# Fitting a minibinder to the strand edge and acidic helix of a HicB antitoxin

An exposed strand needs backbone hydrogen-bond partners, nonpolar side chains favor burial, and carboxylates resist losing their water. All three demands met at one site on the target, a HicB family antitoxin from Campylobacterales. The structures and binding effects described here are model predictions, and experiments might show something different.

Target sequence: METLSHKGYVGSIHYSHEDKVFWGKLELIDALVTFEANNAADLEVNFIDAVEDYLLLCAEQNVEPQKPFKGTFNVRVGSNLHKAAYISSLIEGVSMNKIVEEALFEHSVKLMNEHPEHKATLQAVIFETENGSTTAY

Starting minibinder: RRRRRGRYQLILLIRRDGDEFVLVLRFGRRDPDSRRVVRRPVGERRIPEDQAPVLLELMRSARSLRQFEDFLREYIFKPFGVDEDEFYLLDER

This is the structural model for those sequences.
Amino acid sequence: METLSHKGYVGSIHYSHEDKVFWGKLELIDALVTFEANNAADLEVNFIDAVEDYLLLCAEQNVEPQKPFKGTFNVRVGSNLHKAAYISSLIEGVSMNKIVEEALFEHSVKLMNEHPEHKATLQAVIFETENGSTTAY
Amino acid sequence: RRRRRGRYQLILLIRRDGDEFVLVLRFGRRDPDSRRVVRRPVGERRIPEDQAPVLLELMRSARSLRQFEDFLREYIFKPFGVDEDEFYLLDER
């Protein structure tokens, strides 16, 4: 799956055979933001303009722009791991959220060390301070 | 047959205004000759509270350009009486 990235926003890329047009939308936000172009190079330009226009509209409407990676998501882990996470939270005296955060961090660091070809990408995401930089996927 | 020209950009967002929800619409077109973006004014429509989650899910679920256009026609243009010609800046050059 090919995507575009700008200021932390992710845009999908599609081609419509019926209309002979490239198009896309911003993903993982609750607004519909679409962009289209007659060729791939213009599609990227129009994607960047769509992100900027979304940010302008949010400012005009006094709405906080949504970010696609907010840190909240739903998972299903099965009853045994659910119990284990709960017991771990009691043992360490922290919340279940903290147990999950630590588990995700440890696993991400493990993958970073095991996959040198992905190390720079994972390191930037795990340890980078949020600043609106483009993130590749 | 008339054809869309230039960039078609649509922004639909739902904001809260007290206990009510407001659908905010904006679209834009890039002039093919000057490459400048021409934006249409912001349109605002009040929506019932129980319809906001449905509209949000439909906005997230669209997977094709045809589905976007069908969504707009069925859930935005018809119910709110919006003239869809305002969104499709037809170029007859």

At the start, the binder's second strand paired with the target through backbone hydrogen bonds from Tyr8, Leu10 and Leu12 to target Glu36, Thr34 and Leu32, respectively. Binder arginines met the target's acidic helix, while two binder helices covered the region around target Leu32 and Trp23. Each mutant was made from the current lead, initially this design.

## The surface around target Leu32

M59K/S64R decreased predicted affinity. In the binder's first helix, Met59 had rested on target Leu32, whereas Lys59 formed a salt bridge with target Asp30. Binder loop residue Ser64 had grazed target Trp23, and Arg64 found no lasting partner. The new charge pair may not have repaid the lost nonpolar contact, though either change could have contributed.

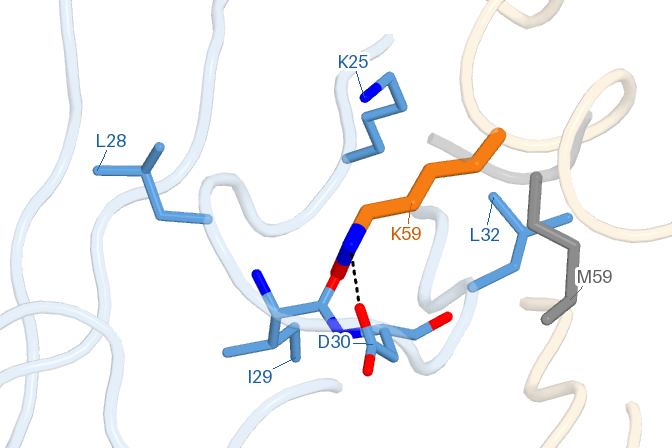
M59K near target Lys25, Asp30 and Leu32, with the old side chain gray, the new one orange and target residues blue. In every panel, a dashed line is a polar contact in that particular model; the text counts only contacts that most of the models share.

L10Q/R66A was predicted to bind more weakly. Binder Gln10 kept the backbone pairing with target Thr34, but Ala66, in the second helix, gave up a salt bridge to target Glu18. Both that loss and a polar amide near target Leu32 were plausible costs.

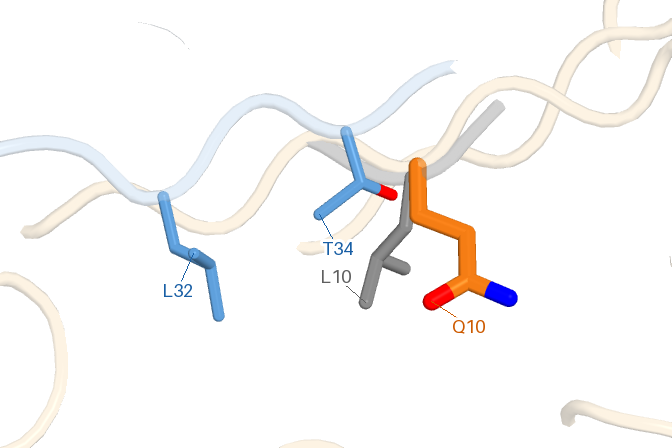
L10Q beside target Leu32 and Thr34.

With M59K alone, the modelled interaction also got weaker. The lysine touched target Asp30, Ala31 and Leu32 and hydrogen-bonded to the backbone of target Ile29. Despite these added contacts, uncharged methionine apparently suited the spot better, perhaps because partly burying a charge is costly.

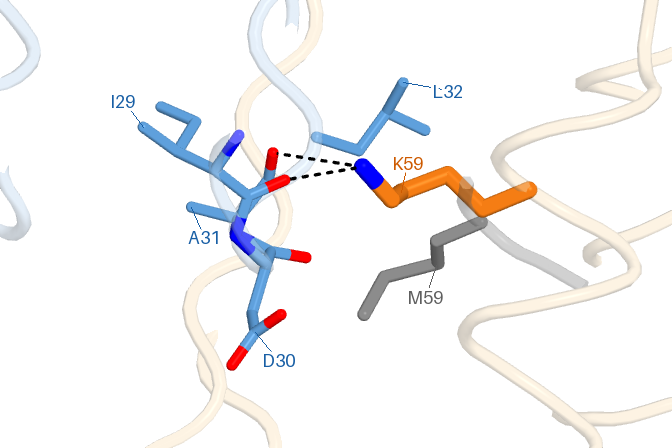
M59K with target Ile29, Asp30, Ala31 and Leu32.

L12W was expected to be a weaker binder. Like leucine, tryptophan paired with the backbone of target Leu32 and lay against that residue, while binder Tyr8 lost a hydrogen bond to target Glu36. The bulky ring may have disturbed the paired strand, but its own contacts did not explain the result.

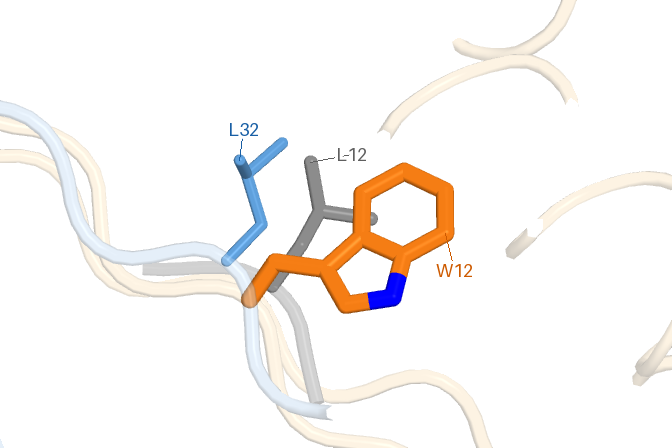
L12W next to target Leu32.

## The acidic helix and the paired strand

R26V left predicted affinity about the same and was not kept. On the binder's third strand, valine retained contact with target Leu57 but lost the arginine's salt bridges to target Asp53 and Glu60. Binder Arg39 picked up the Glu60 bridge, possibly compensating.

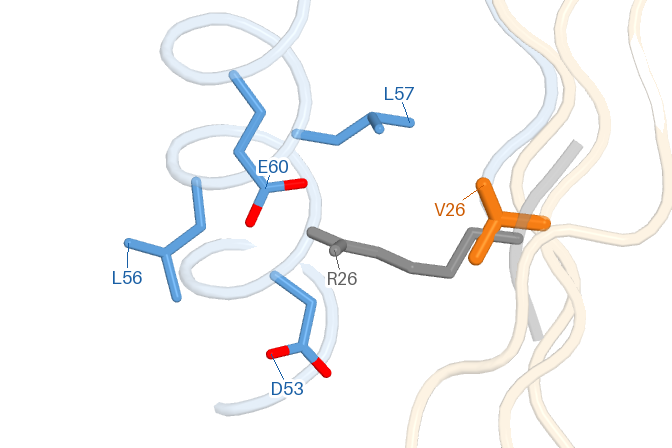
R26V facing target Asp53, Leu56, Leu57 and Glu60.

Q9Y increased predicted affinity and became the current lead. On the binder's paired strand, Gln9 had packed only against target Ala50. Tyr9 reached target Phe35, Asp49, Ala50 and Asp53, and hydrogen-bonded to the last. Tyrosine seemed to suit this junction of strand and helix, offering a broad ring for packing and a hydroxyl for the carboxylate.

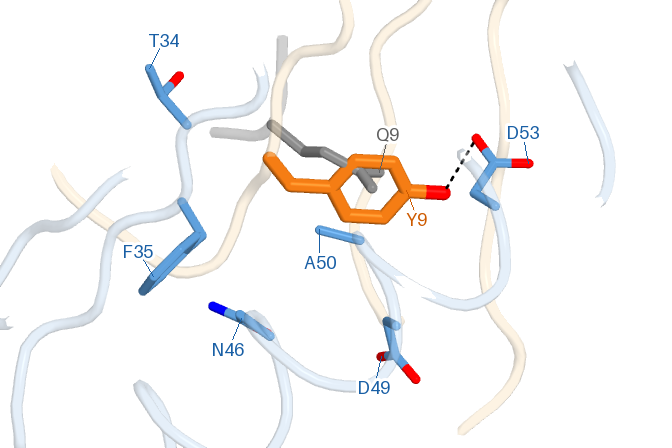
Q9Y among target Phe35, Asp49, Ala50 and Asp53.

Y8F/E44R made no appreciable difference to the modelled interaction, so the current lead stayed. Binder Phe8 preserved the backbone pairing and packing with target Glu36, suggesting that the hydroxyl was dispensable here. Position 44, on the binder's fourth strand, only brushed target Gln61 with either charge.

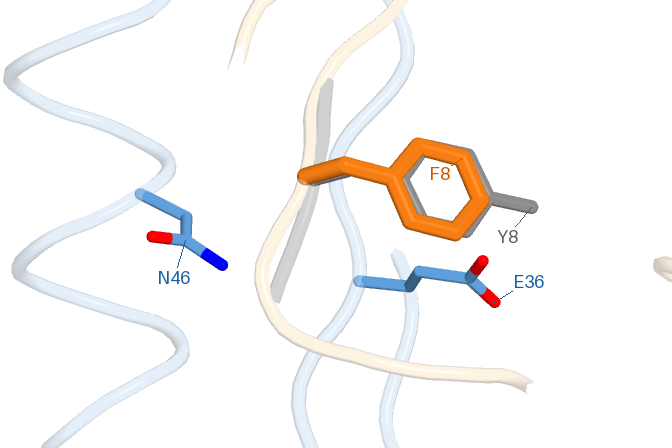
Y8F beside target Glu36 and Asn46.

L12I was predicted to bind about as tightly as the current lead and was set aside. Isoleucine maintained both the backbone hydrogen bond and the packing with target Leu32. Taken with the tryptophan mutant, this suggested a preference for a medium-sized aliphatic side chain.

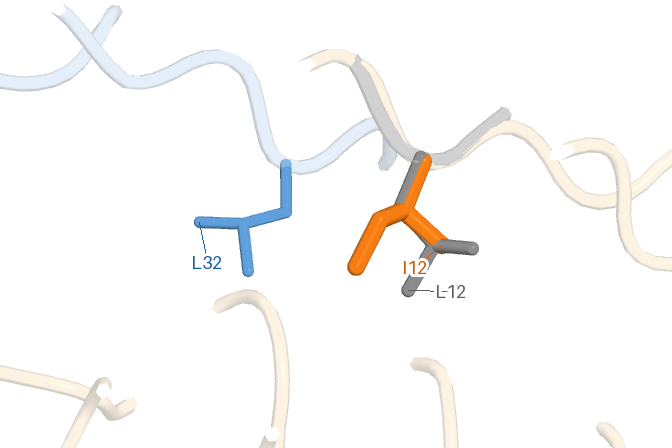
L12I against target Leu32.

Predicted affinity held steady with R39N, which was not adopted. Arg39, on the binder's fourth strand, had lain against target Leu56 and formed a salt bridge with target Asp53, which asparagine scarcely reached. Binder Arg26 also paired with that aspartate, so the two arginines may have been partly redundant.

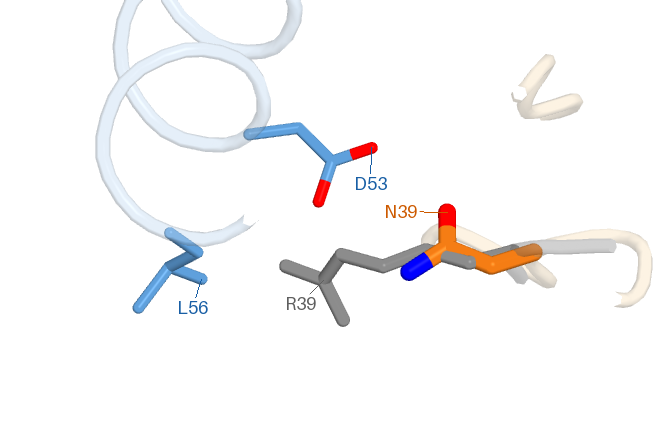
R39N near target Asp53 and Leu56.

V37L was predicted to bind more tightly and joined Q9Y in the current lead. Both side chains, on the binder's fourth strand, touched target Asp49. Binder Arg26 gained packing against target Asp53 while other contacts disappeared, so the contacts offered no clear explanation.

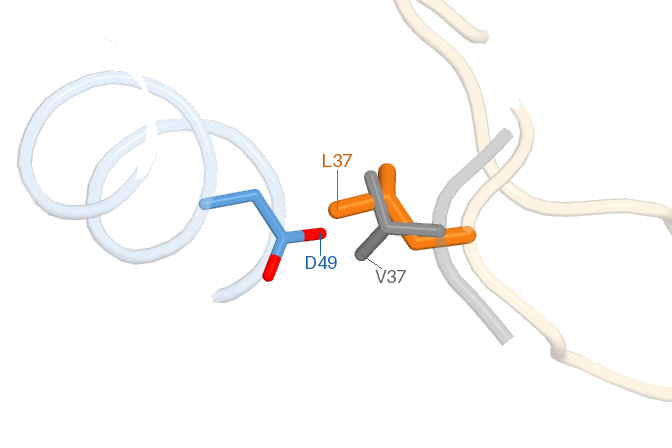
V37L alongside target Asp49.

The modelled interaction got stronger with Y8D/F68V, and both changes were carried forward. Binder Asp8 kept the backbone pairing with target Glu36, but traded tyrosine's other contacts there for packing against target Asn46. In the binder's second helix, Phe68 had covered target Leu32 and Thr34, which Val68 only skimmed. Meanwhile binder Leu10 gained contact with target Leu32, and binder Leu13 with target Cys58 and Gln61. Removing aromatic bulk may have let the strand settle, though neither change could be credited alone.

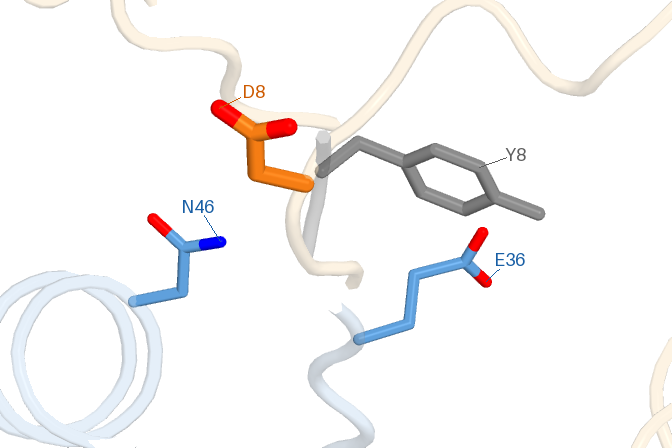
Y8D with target Glu36 and Asn46.

L10M/R30Q left predicted affinity essentially unchanged and was dropped. Binder Met10 retained leucine's contacts and added packing against target Thr34, while Gln30, on the binder's third strand, lost the salt bridge to target Asp49. The changes could have been individually neutral or could have offset each other.

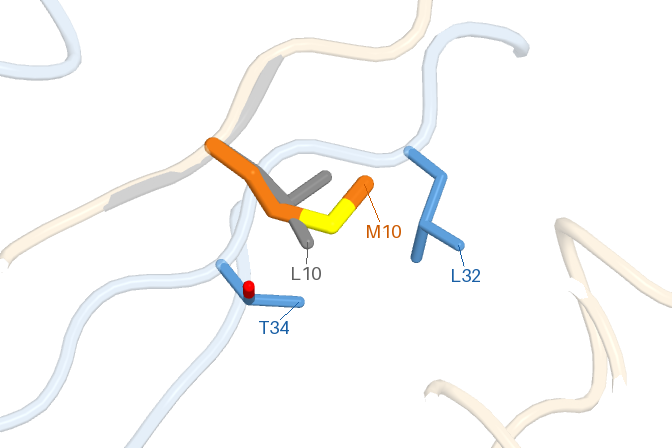
L10M next to target Leu32 and Thr34.

## The target's Trp23 patch and helix face

Predicted affinity decreased with L65V. Leu65, in the binder's second helix, had spanned target Asp19 and Trp23, but valine reached only the tryptophan. Binder Leu13 also lost contact with target Cys58 and Gln61. Valine's shorter reach and lower helix propensity were both possible causes.

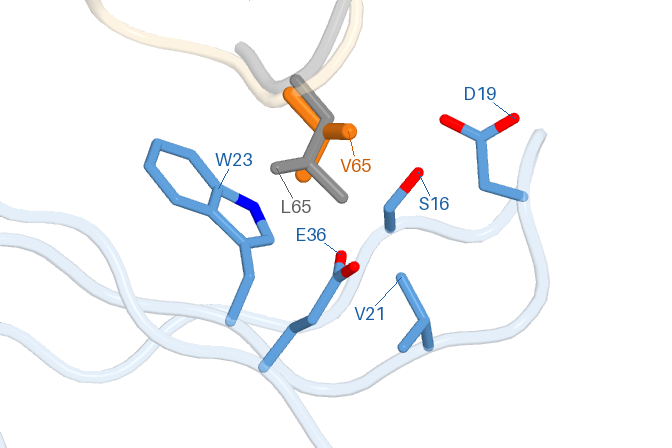
L65V near target Ser16, Asp19, Val21 and Trp23.

Y9F weakened the modelled interaction. Phenylalanine packed against the same target residues as tyrosine but could not hydrogen-bond to target Asp53, and binder Leu13 again slipped from target Cys58 and Gln61. The hydroxyl appeared useful in this background, perhaps by satisfying a carboxylate that the ring partly covered.

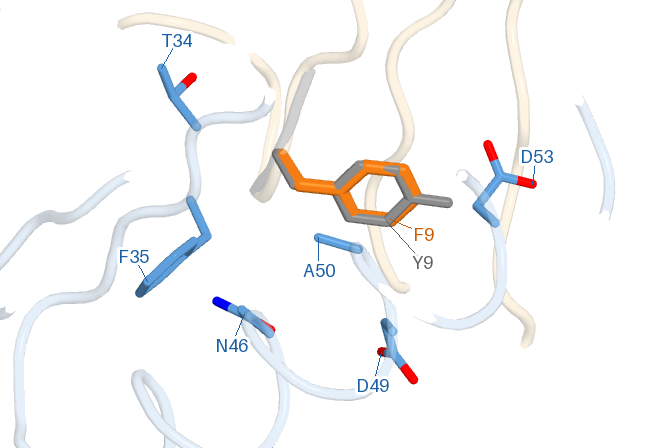
Y9F among target Phe35, Asp49, Ala50 and Asp53.

L37V, a reversal of the earlier change, was expected to bind about equally well, and the current lead kept Leu37. Contact with target Asp49 persisted, and others appeared, including binder Val68 against target Trp23. Leucine's earlier advantage therefore seemed to depend on the surrounding sequence.

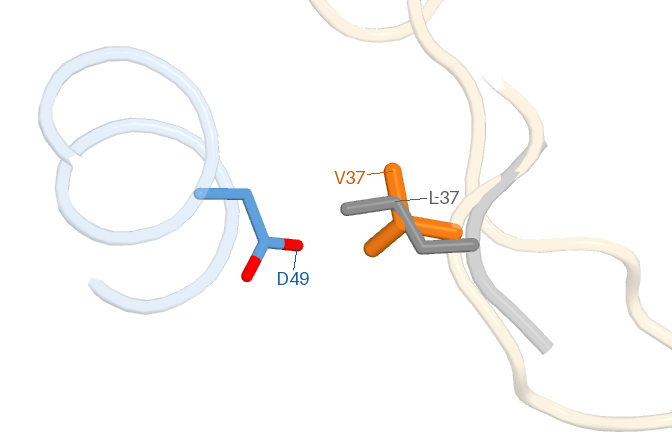
L37V beside target Asp49.

Y9F/I11V roughly matched the current lead in predicted affinity and did not replace it. The hydrogen bond to target Asp53 was again absent, while binder Val11 kept isoleucine's contacts with target Val33, Asp53, Tyr54 and Leu57. This time binder Leu13 held its contacts. The smaller neighbor on the strand may have offset the cost of Y9F by easing the fit, so the hydroxyl was not indispensable.

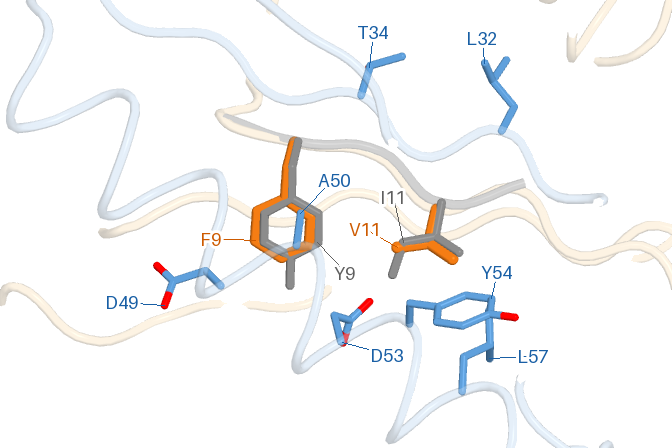
Y9F/I11V with target Asp49, Ala50, Asp53, Tyr54 and Leu57.

L65N was predicted to bind more weakly. Like valine, asparagine touched target Trp23 but lost target Asp19, and binder Leu10 and Leu13 shed packing contacts too. Since a shorter nonpolar residue and a polar one both fell short, leucine's shape and hydrophobicity probably mattered together.

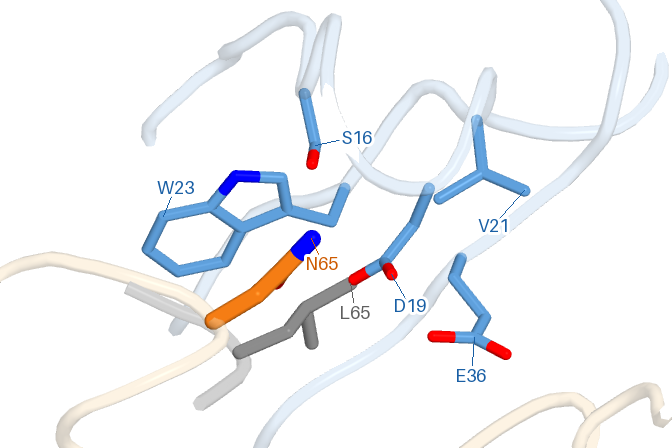
L65N facing target Ser16, Asp19, Val21 and Trp23.

## The whole interface

The best design carried Y8D/Q9Y/V37L/F68V. It was expected to be a far stronger binder than the starting design, and its interface was modelled with confidence.

Final sequence: RRRRRGRDYLILLIRRDGDEFVLVLRFGRRDPDSRRLVRRPVGERRIPEDQAPVLLELMRSARSLRQVEDFLREYIFKPFGVDEDEFYLLDER

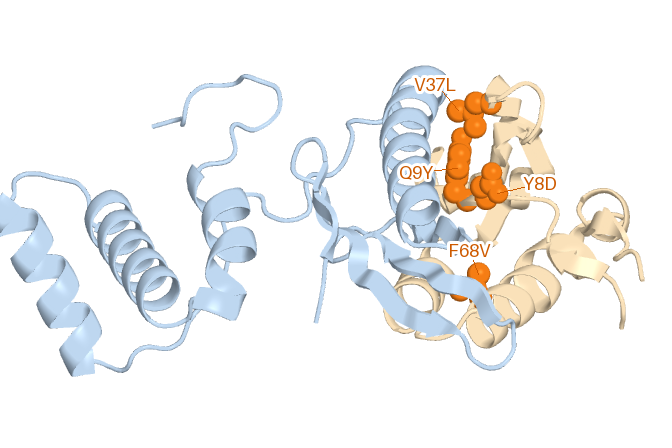
The final complex, with the target pale blue, the binder pale orange and side chains that differ from the start as orange spheres.

The predictions favored a binder strand whose backbone at positions 8, 10 and 12 paired with target Glu36, Thr34 and Leu32. Along it, they favored tyrosine at 9, with phenylalanine a match only alongside Val11, and moderately sized nonpolar side chains at 10 through 13. In the binder's helices, Met59 suited target Leu32 and Leu65 suited target Trp23. Binder Asp8 and Val68 were preferred as a pair over the original aromatics, while leucine at 37 helped in only one background.

Arginines complemented the target's acidic helix, although binder Arg26 or Arg39 could each be replaced alone. The predictions disfavored lysine at 59, tryptophan at 12, a shorter or polar residue at 65, and glutamine at 10 combined with loss of binder Arg66.